A hydrophobic isoleucine on an otherwise largely polar surface loop marked the binding site on the target, a bacterial GDP-mannose pyrophosphatase. The binder was a helical minibinder of 63 residues. All structures and effects on binding reported here were computed, and none was measured.

Target sequence: MKPWEVLSAFQLISAPPWLEVFQEKVRLPSGRLIEDFYRVITPDFSVVVAVTLDGRLLMVRGYRHGPQRICLSAPAGLIEPGESPLVAAQRELLEETGYSSSEWVSLGSFTVDSNRQCGTAHIFLAKNTVQIATVKKDDAEELEVELIRPQDFLQAIRGSDVSTLATVGAISLAIAYGLD

Starting binder: SLKSKMRKLYRELYDLLFGTERGAAIGKTVLKLAEENPDKEEFEKKTVAFLEKELKEVKKENQ

Predicted starting complex, target first:
């Protein structure tokens, strides 16, 4: 089993740092050519599965433009230049919720789309999180903190409150890993 | 257990102090205790003692 060979790539869209789109010519291991294989390059982001000191999942409710609806999500955000994924995770958790933790576990990093790329999610478990700041109401990204029990997460998915794969994947992975 | 007791105490304080500066101050102290006490049993013991004191004071103020 061998990887494909990228013979050439033409950039269709250049909008860094947010979006780059390429049309590739690739050779399959069989020798077959595909003239128009597309890759979509978007920024990496960190996702936080935050478990409060009292054992609940710390979520945020707000509008997400991908699904174009108000939904329940794990705290998350883009990794800034020069910032490690862990620092980004800690910053996003604090900014969105006012919570912090002294115990962080990396659960891994995962390419969002197996064919196109579409960014990489860096997933973290933050254990025993506690509120250390109040969150000011501000700007275009209004988020409200919502605590749910881990056992209620599946119902949040089935009820369509949770509408993004990154949240489904991150919290499911953390539950399988063990939230304690 | 110490862990179970800690969780119950924090839950009760959270319900009373959600979003307040006092709630944030309590959280900062718990975070400091976690950083200072890498041994989980010692962290839990000290945190339970702290939260018990804080809960007693909050309930007294609400009388």
């Amino acid at each position: 089993m061998k990887p494909w060979e990228v013979l050439s790539a033409f950039q269709l869209i250049s909008a860094p740092p947010w979006l780059e789109v390429f049309q590739e010519k690739v050779r399959l291991p069989s020798g077959r050519l595909i003239e128009d294989f597309y890759r979509v390059i978007t920024p990496d982001f960190s996702v936080v599965v935050a478990v409060t000191l009292d054992g609940r999942l710390l979520m945020v409710r707000g509008y997400r433009h991908g699904p174009q609806r108000i939904c329940l999500s794990a705290p998350a955000g883009l990794i800034e230049p020069g910032e490690s994924p862990l620092v980004a995770a800690q910053r996003e958790l604090l900014e969105e919720t006012g919570y912090s933790s002294s115990e962080w576990v990396s659960l891994g990093s995962f390419t969002v789309d197996s064919n196109r790329q579409c960014g990489t999610a860096h997933i973290f478990l933050a254990k025993n999180t506690v509120q250390i700041a109040t969150v000011k109401k501000d700007d275009a990204e209004e988020l409200e903190v919502e605590l749910i029990r881990p056992q209620d997460f599946l119902q949040a998915i089935r009820g369509s409150d949770v509408s993004t794969l990154a949240t489904v994947g991150a919290i499911s992975l953390a539950i399988a890993y063990g939230l304690d | 257990s110490l862990k179970s007791k800690m969780r119950k105490l924090y839950r009760e304080l959270y319900d009373l102090l959600f979003g307040t500066e006092r709630g944030a101050a309590i959280g900062k102290t718990v975070l400091k205790l976690a950083e200072e006490n890498p041994d989980k049993e010692e962290f839990e013991k000290k945190t339970v003692a702290f939260l018990e004191k804080e809960l007693k004071e909050v309930k007294k103020e609400n009388q």

The binder's first helix lay against target Leu53, Asp54, Arg56, Leu147 and Asp180. Its second followed the target loop from Val130 to Thr134, which holds that isoleucine, Ile132, and reached Ser101 and Ser102. Its third met Leu53. Each trial made one edit to the template, meaning the best binder so far.

In the first trial, Gly27 to Ala, in the second helix, came out behind in the prediction. Glycine had only skimmed target Val130, Gln131 and Ile132, whereas alanine pressed against Val130 and Ile132, and binder Ala24 lost contact with target Ala133. The added methyl group may have held the helix away from the loop.

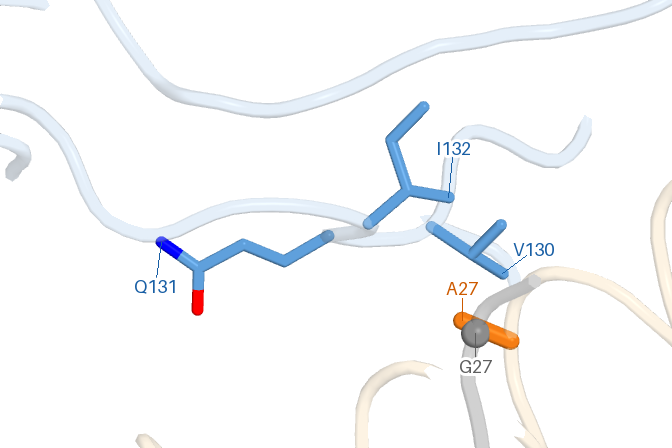
Gly27 to Ala beside target Val130, Gln131 and Ile132, with the old residue gray, the new one orange and target residues blue. These views use one predicted model apiece and draw its polar contacts as dashes; the text follows the consensus of the predictions, so the two can differ.

Leu31 to Ser, a turn further along, was predicted to be severely damaging. Leucine had rested against target Ser101 and Ser102, but serine merely grazed Val130 and Ile132. The small polar side chain probably left this patch uncovered.

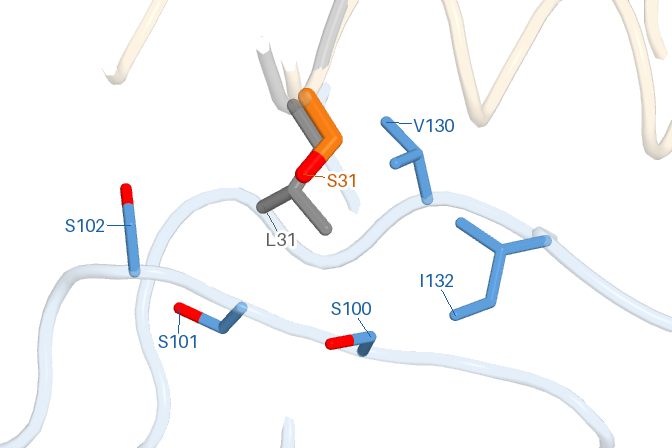
Leu31 to Ser with target Ser100 to Ser102, Val130 and Ile132.

With Thr20 to Ser, in the loop between the first two helices, predicted binding was unchanged. Both residues made only glancing contact with target Gln131 and Thr134, so threonine's methyl group apparently contributed little.

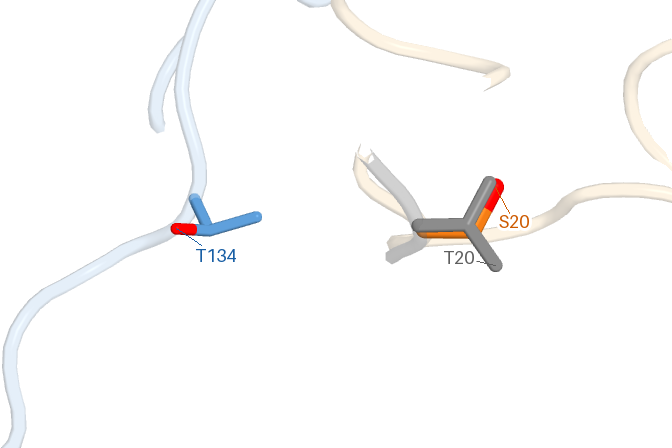
Thr20 to Ser near target Thr134.

Ala24 to Glu, in the second helix, was predicted to be tolerated. Glutamate kept alanine's contacts with target Ile132 and Ala133 and added hydrogen bonds to the backbone and side chain of Thr134. The cost of drawing a charged group out of water may have offset those bonds.

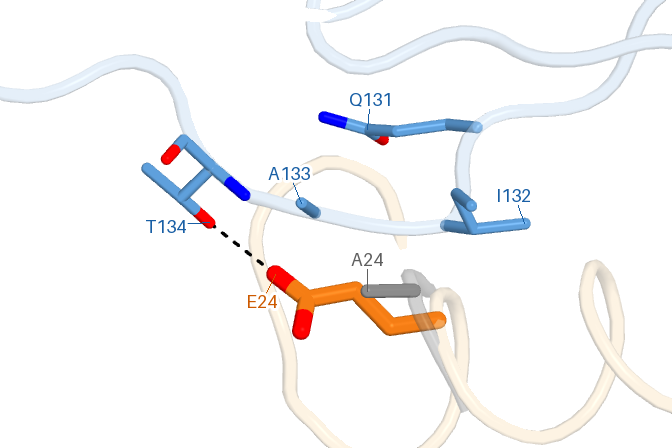
Ala24 to Glu alongside target Gln131 to Thr134.

Leu31 to Met came out level in the prediction. Methionine preserved the contacts with target Ser101 and Ser102 and extended to Ser100 and Val130. Taken with the serine result, this suggested that the position needed nonpolar bulk but could accept more than one shape.

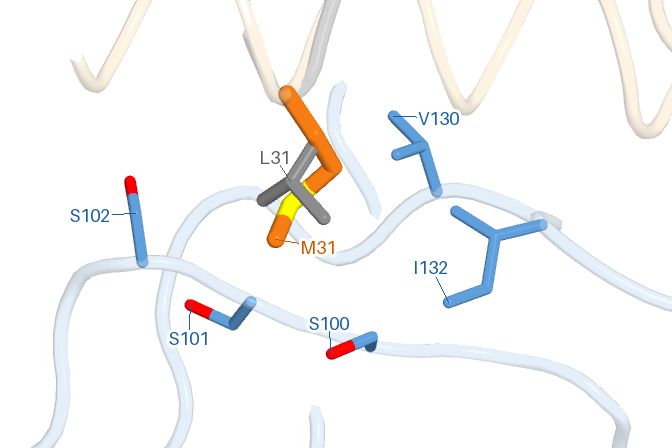
Leu31 to Met with target Ser100 to Ser102, Val130 and Ile132.

Ala34 to Thr, late in the second helix, was expected neither to help nor to hurt. Alanine had brushed target Ser102, while threonine leaned on Glu103, a contact at the rim that seemed to add little.

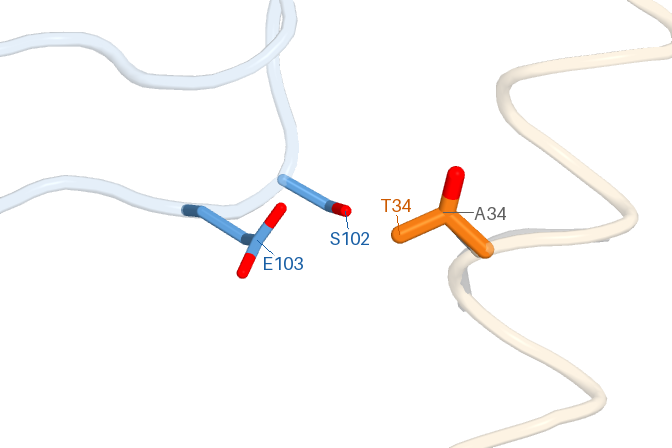
Ala34 to Thr near target Ser102 and Glu103.

Arg11 to Tyr, in the first helix, left predicted binding unchanged. Tyrosine lay against target Asp54 and Arg56 as arginine had, without placing a positive charge beside Arg56. Any relief from repulsion may have been balanced by losing the attraction to Asp54.

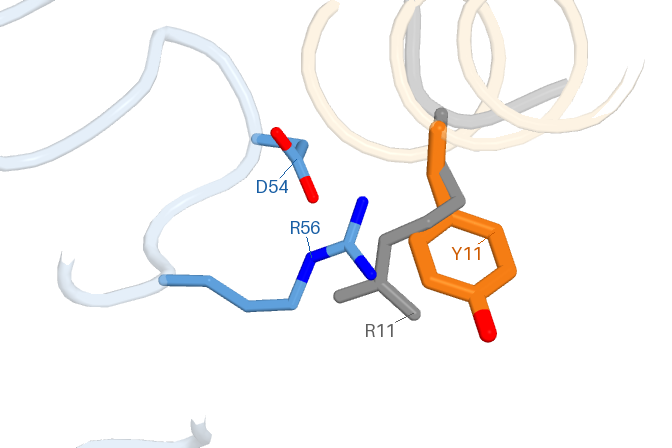
Arg11 to Tyr beside target Asp54 and Arg56.

Val48 to Ile, in the third helix, was predicted to be neutral. Neither side chain made a lasting contact with the target.

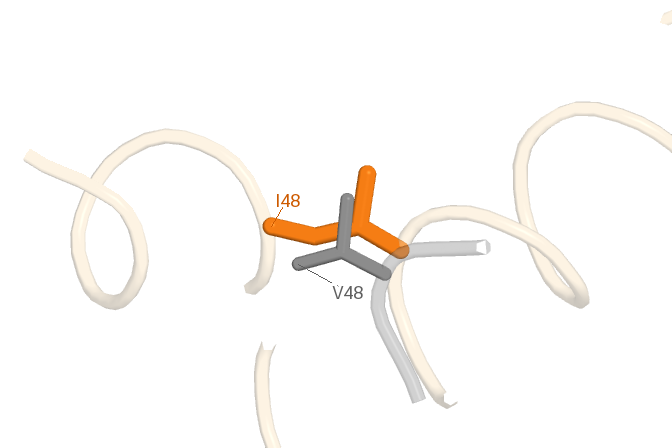
Val48 to Ile, with no target residue close enough to be drawn.

Predicted binding was also unchanged by Lys28 to Leu, in the second helix. Both side chains rested on target Ile132, and lysine's hydrocarbon stem presumably covered it about as well as leucine did.

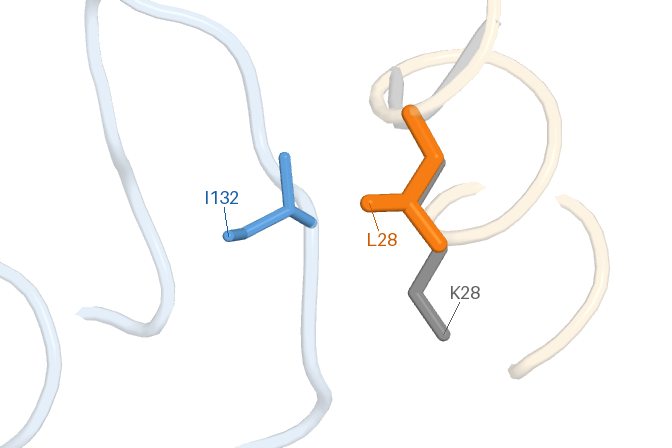
Lys28 to Leu against target Ile132.

Ala24 to Phe came out ahead in the prediction and entered the template. Where alanine had met target Ile132 and Ala133, the ring spread from Gln131 to Thr134, probably covering the loop without the penalty of glutamate's charge. Elsewhere, binder Phe18 gained contact with Gln131, and Leu31 traded its packing against Ser102 for a backbone hydrogen bond to that residue and contact with Val130. Binder Lys3 lost its salt bridge to Asp180.

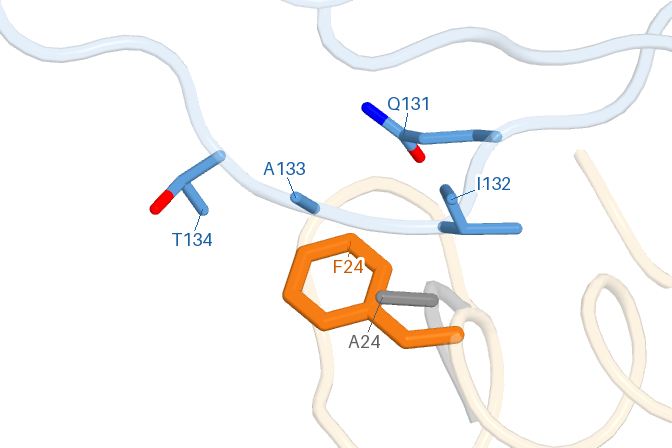
Ala24 to Phe alongside target Gln131 to Thr134.

Arg7 to Gln, in the first helix, was predicted to be tolerated. Glutamine stayed against target Asp54 but gave up the salt bridge to Asp180, which suggested that this charge pair was dispensable.

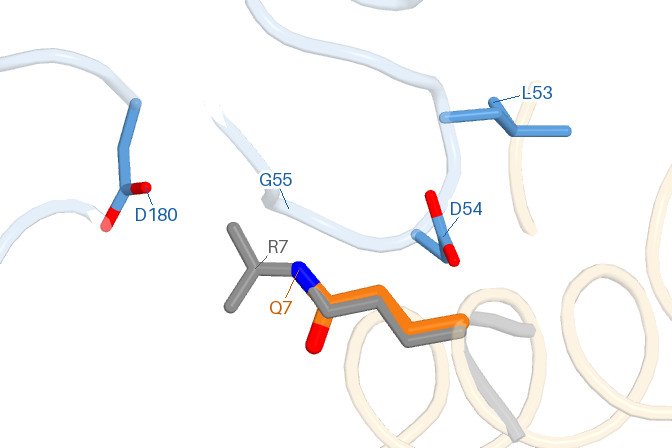
Arg7 to Gln with target Leu53, Asp54, Gly55 and Asp180.

Phe18 to Glu, in the loop after the first helix, improved predicted binding and was carried forward. Phenylalanine had lain against target Gln131, which glutamate hardly reached, while binder Tyr14 gained a hydrogen bond to target Tyr99. Removing the ring may have let the helix settle differently, although the edited residue's own contacts did not explain the gain.

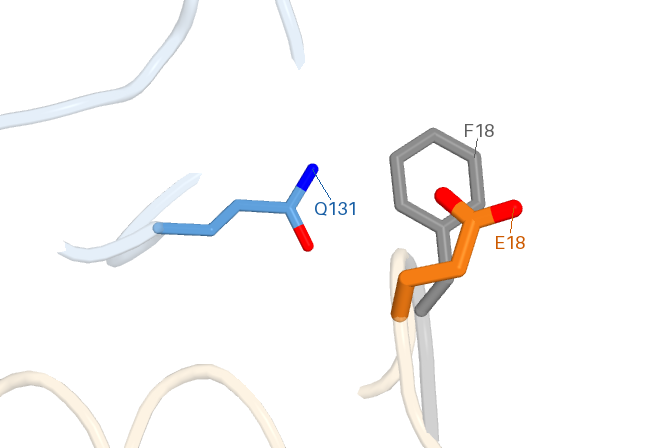
Phe18 to Glu near target Gln131.

Thr47 to Gln, in the third helix, came out far behind in the prediction. Threonine had been in faint contact with target Leu53, and the longer glutamine pressed against it. Binder Val30 and Phe43 both lost Leu53, and the Tyr14 hydrogen bond disappeared. The polar amide probably disturbed the hydrophobic cluster around Leu53, and new salt bridges from binder Arg11 to Asp54 and Lys40 to Glu103 did not compensate.

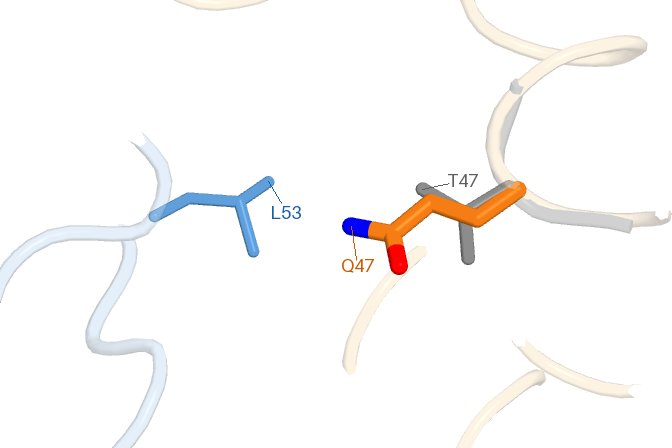
Thr47 to Gln beside target Leu53.

For Glu35 to Ser, at the end of the second helix, predicted binding was unchanged. Serine remained loosely beside target Ser102 but lost glutamate's hydrogen bond to it, a peripheral bond that water could plausibly replace.

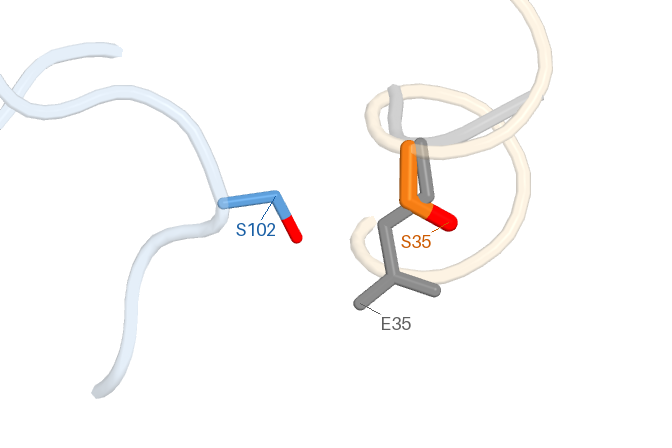
Glu35 to Ser near target Ser102.

Gly23 to Phe, early in the second helix, was predicted to be advantageous and joined the template. Glycine had scarcely reached target Gln131, whereas the ring lay against it. Covering the glutamine, and perhaps steadying the helix by replacing a flexible glycine, apparently outweighed the loss of the Tyr14 hydrogen bond and of Phe43's contact with target Leu53.

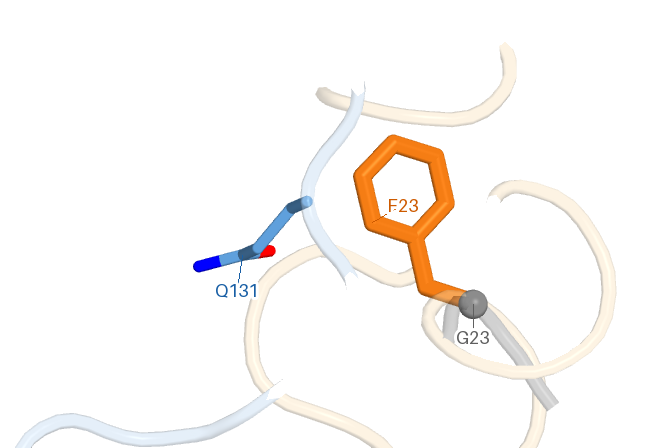
Gly23 to Phe beside target Gln131.

Phe24 to His came out even with the template in the prediction. Histidine spanned the same target stretch, Gln131 to Thr134, and binder Glu18 gained a hydrogen bond to Gln131. With alanine and glutamate both having trailed phenylalanine, a flat ring seemed to matter more here than strong hydrophobicity.

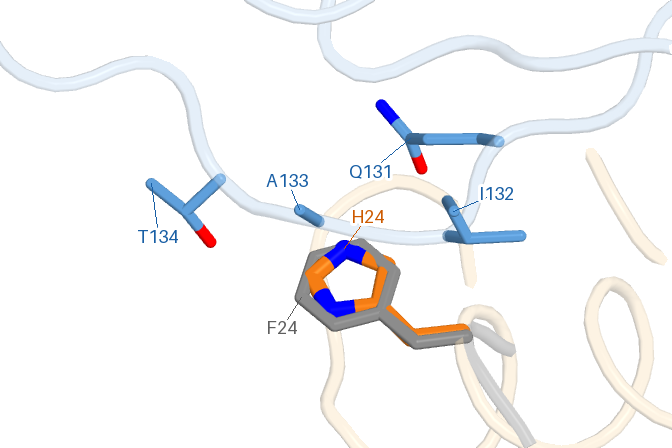
Phe24 to His alongside target Gln131 to Thr134.

Tyr10 to Gln, in the first helix, was predicted to be tolerated. Glutamine retained target Leu53 and Asp54 but lost Val130 and the hydrogen bond to the Gln131 backbone. Binder Phe43 regained Leu53, which may have made up part of the difference.

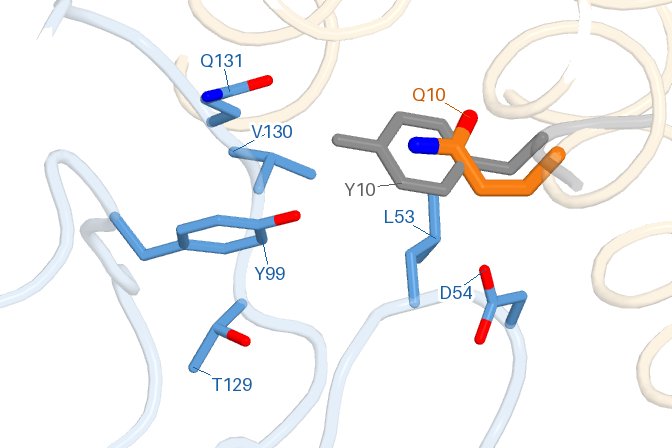
Tyr10 to Gln with target Leu53, Asp54, Tyr99 and Thr129 to Gln131.

The best design overall carried Ala24 to Phe, Phe18 to Glu and Gly23 to Phe. Its interface was modelled with confidence, and its predicted binding was greatly improved over the start.

Final binder: SLKSKMRKLYRELYDLLEGTERFFAIGKTVLKLAEENPDKEEFEKKTVAFLEKELKEVKKENQ

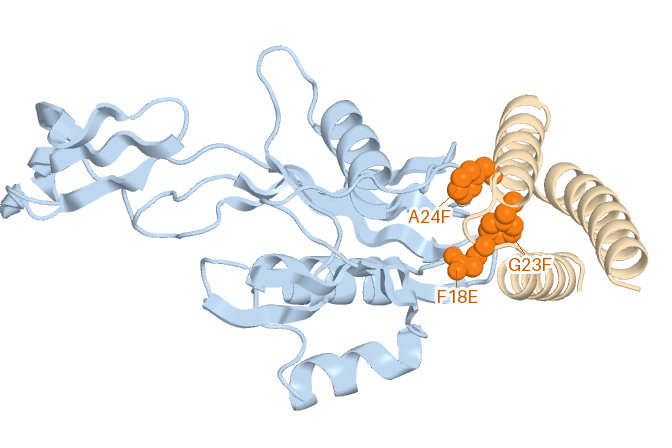
The final complex, with the target pale blue, the binder pale orange and the side chains that differ from the start as orange spheres.

Overall, the predictions favored a binder whose second helix closely covered the target loop from Val130 to Thr134. That meant a ring at binder position 24, either phenylalanine or histidine, and phenylalanine at 23 against Gln131. Position 27 did better as glycine than as alanine, position 28 accepted lysine or leucine against Ile132, and position 31 needed a large nonpolar residue, leucine or methionine, over the target's serine loop. Glutamate was preferred to phenylalanine at 18. Binder Met6, Tyr10 and Val30 surrounded target Leu53, and Tyr14 covered Leu147, although of these only Tyr10 was varied, and it could give way to glutamine.

The changes to avoid, according to the predictions, were shrinking position 31 to serine, placing a long polar side chain at 47 beside target Leu53, and adding bulk at 27. Individual hydrogen bonds and salt bridges at the rim made little predicted difference, so the target appeared to reward well-fitted coverage of its loops more than additional polar links.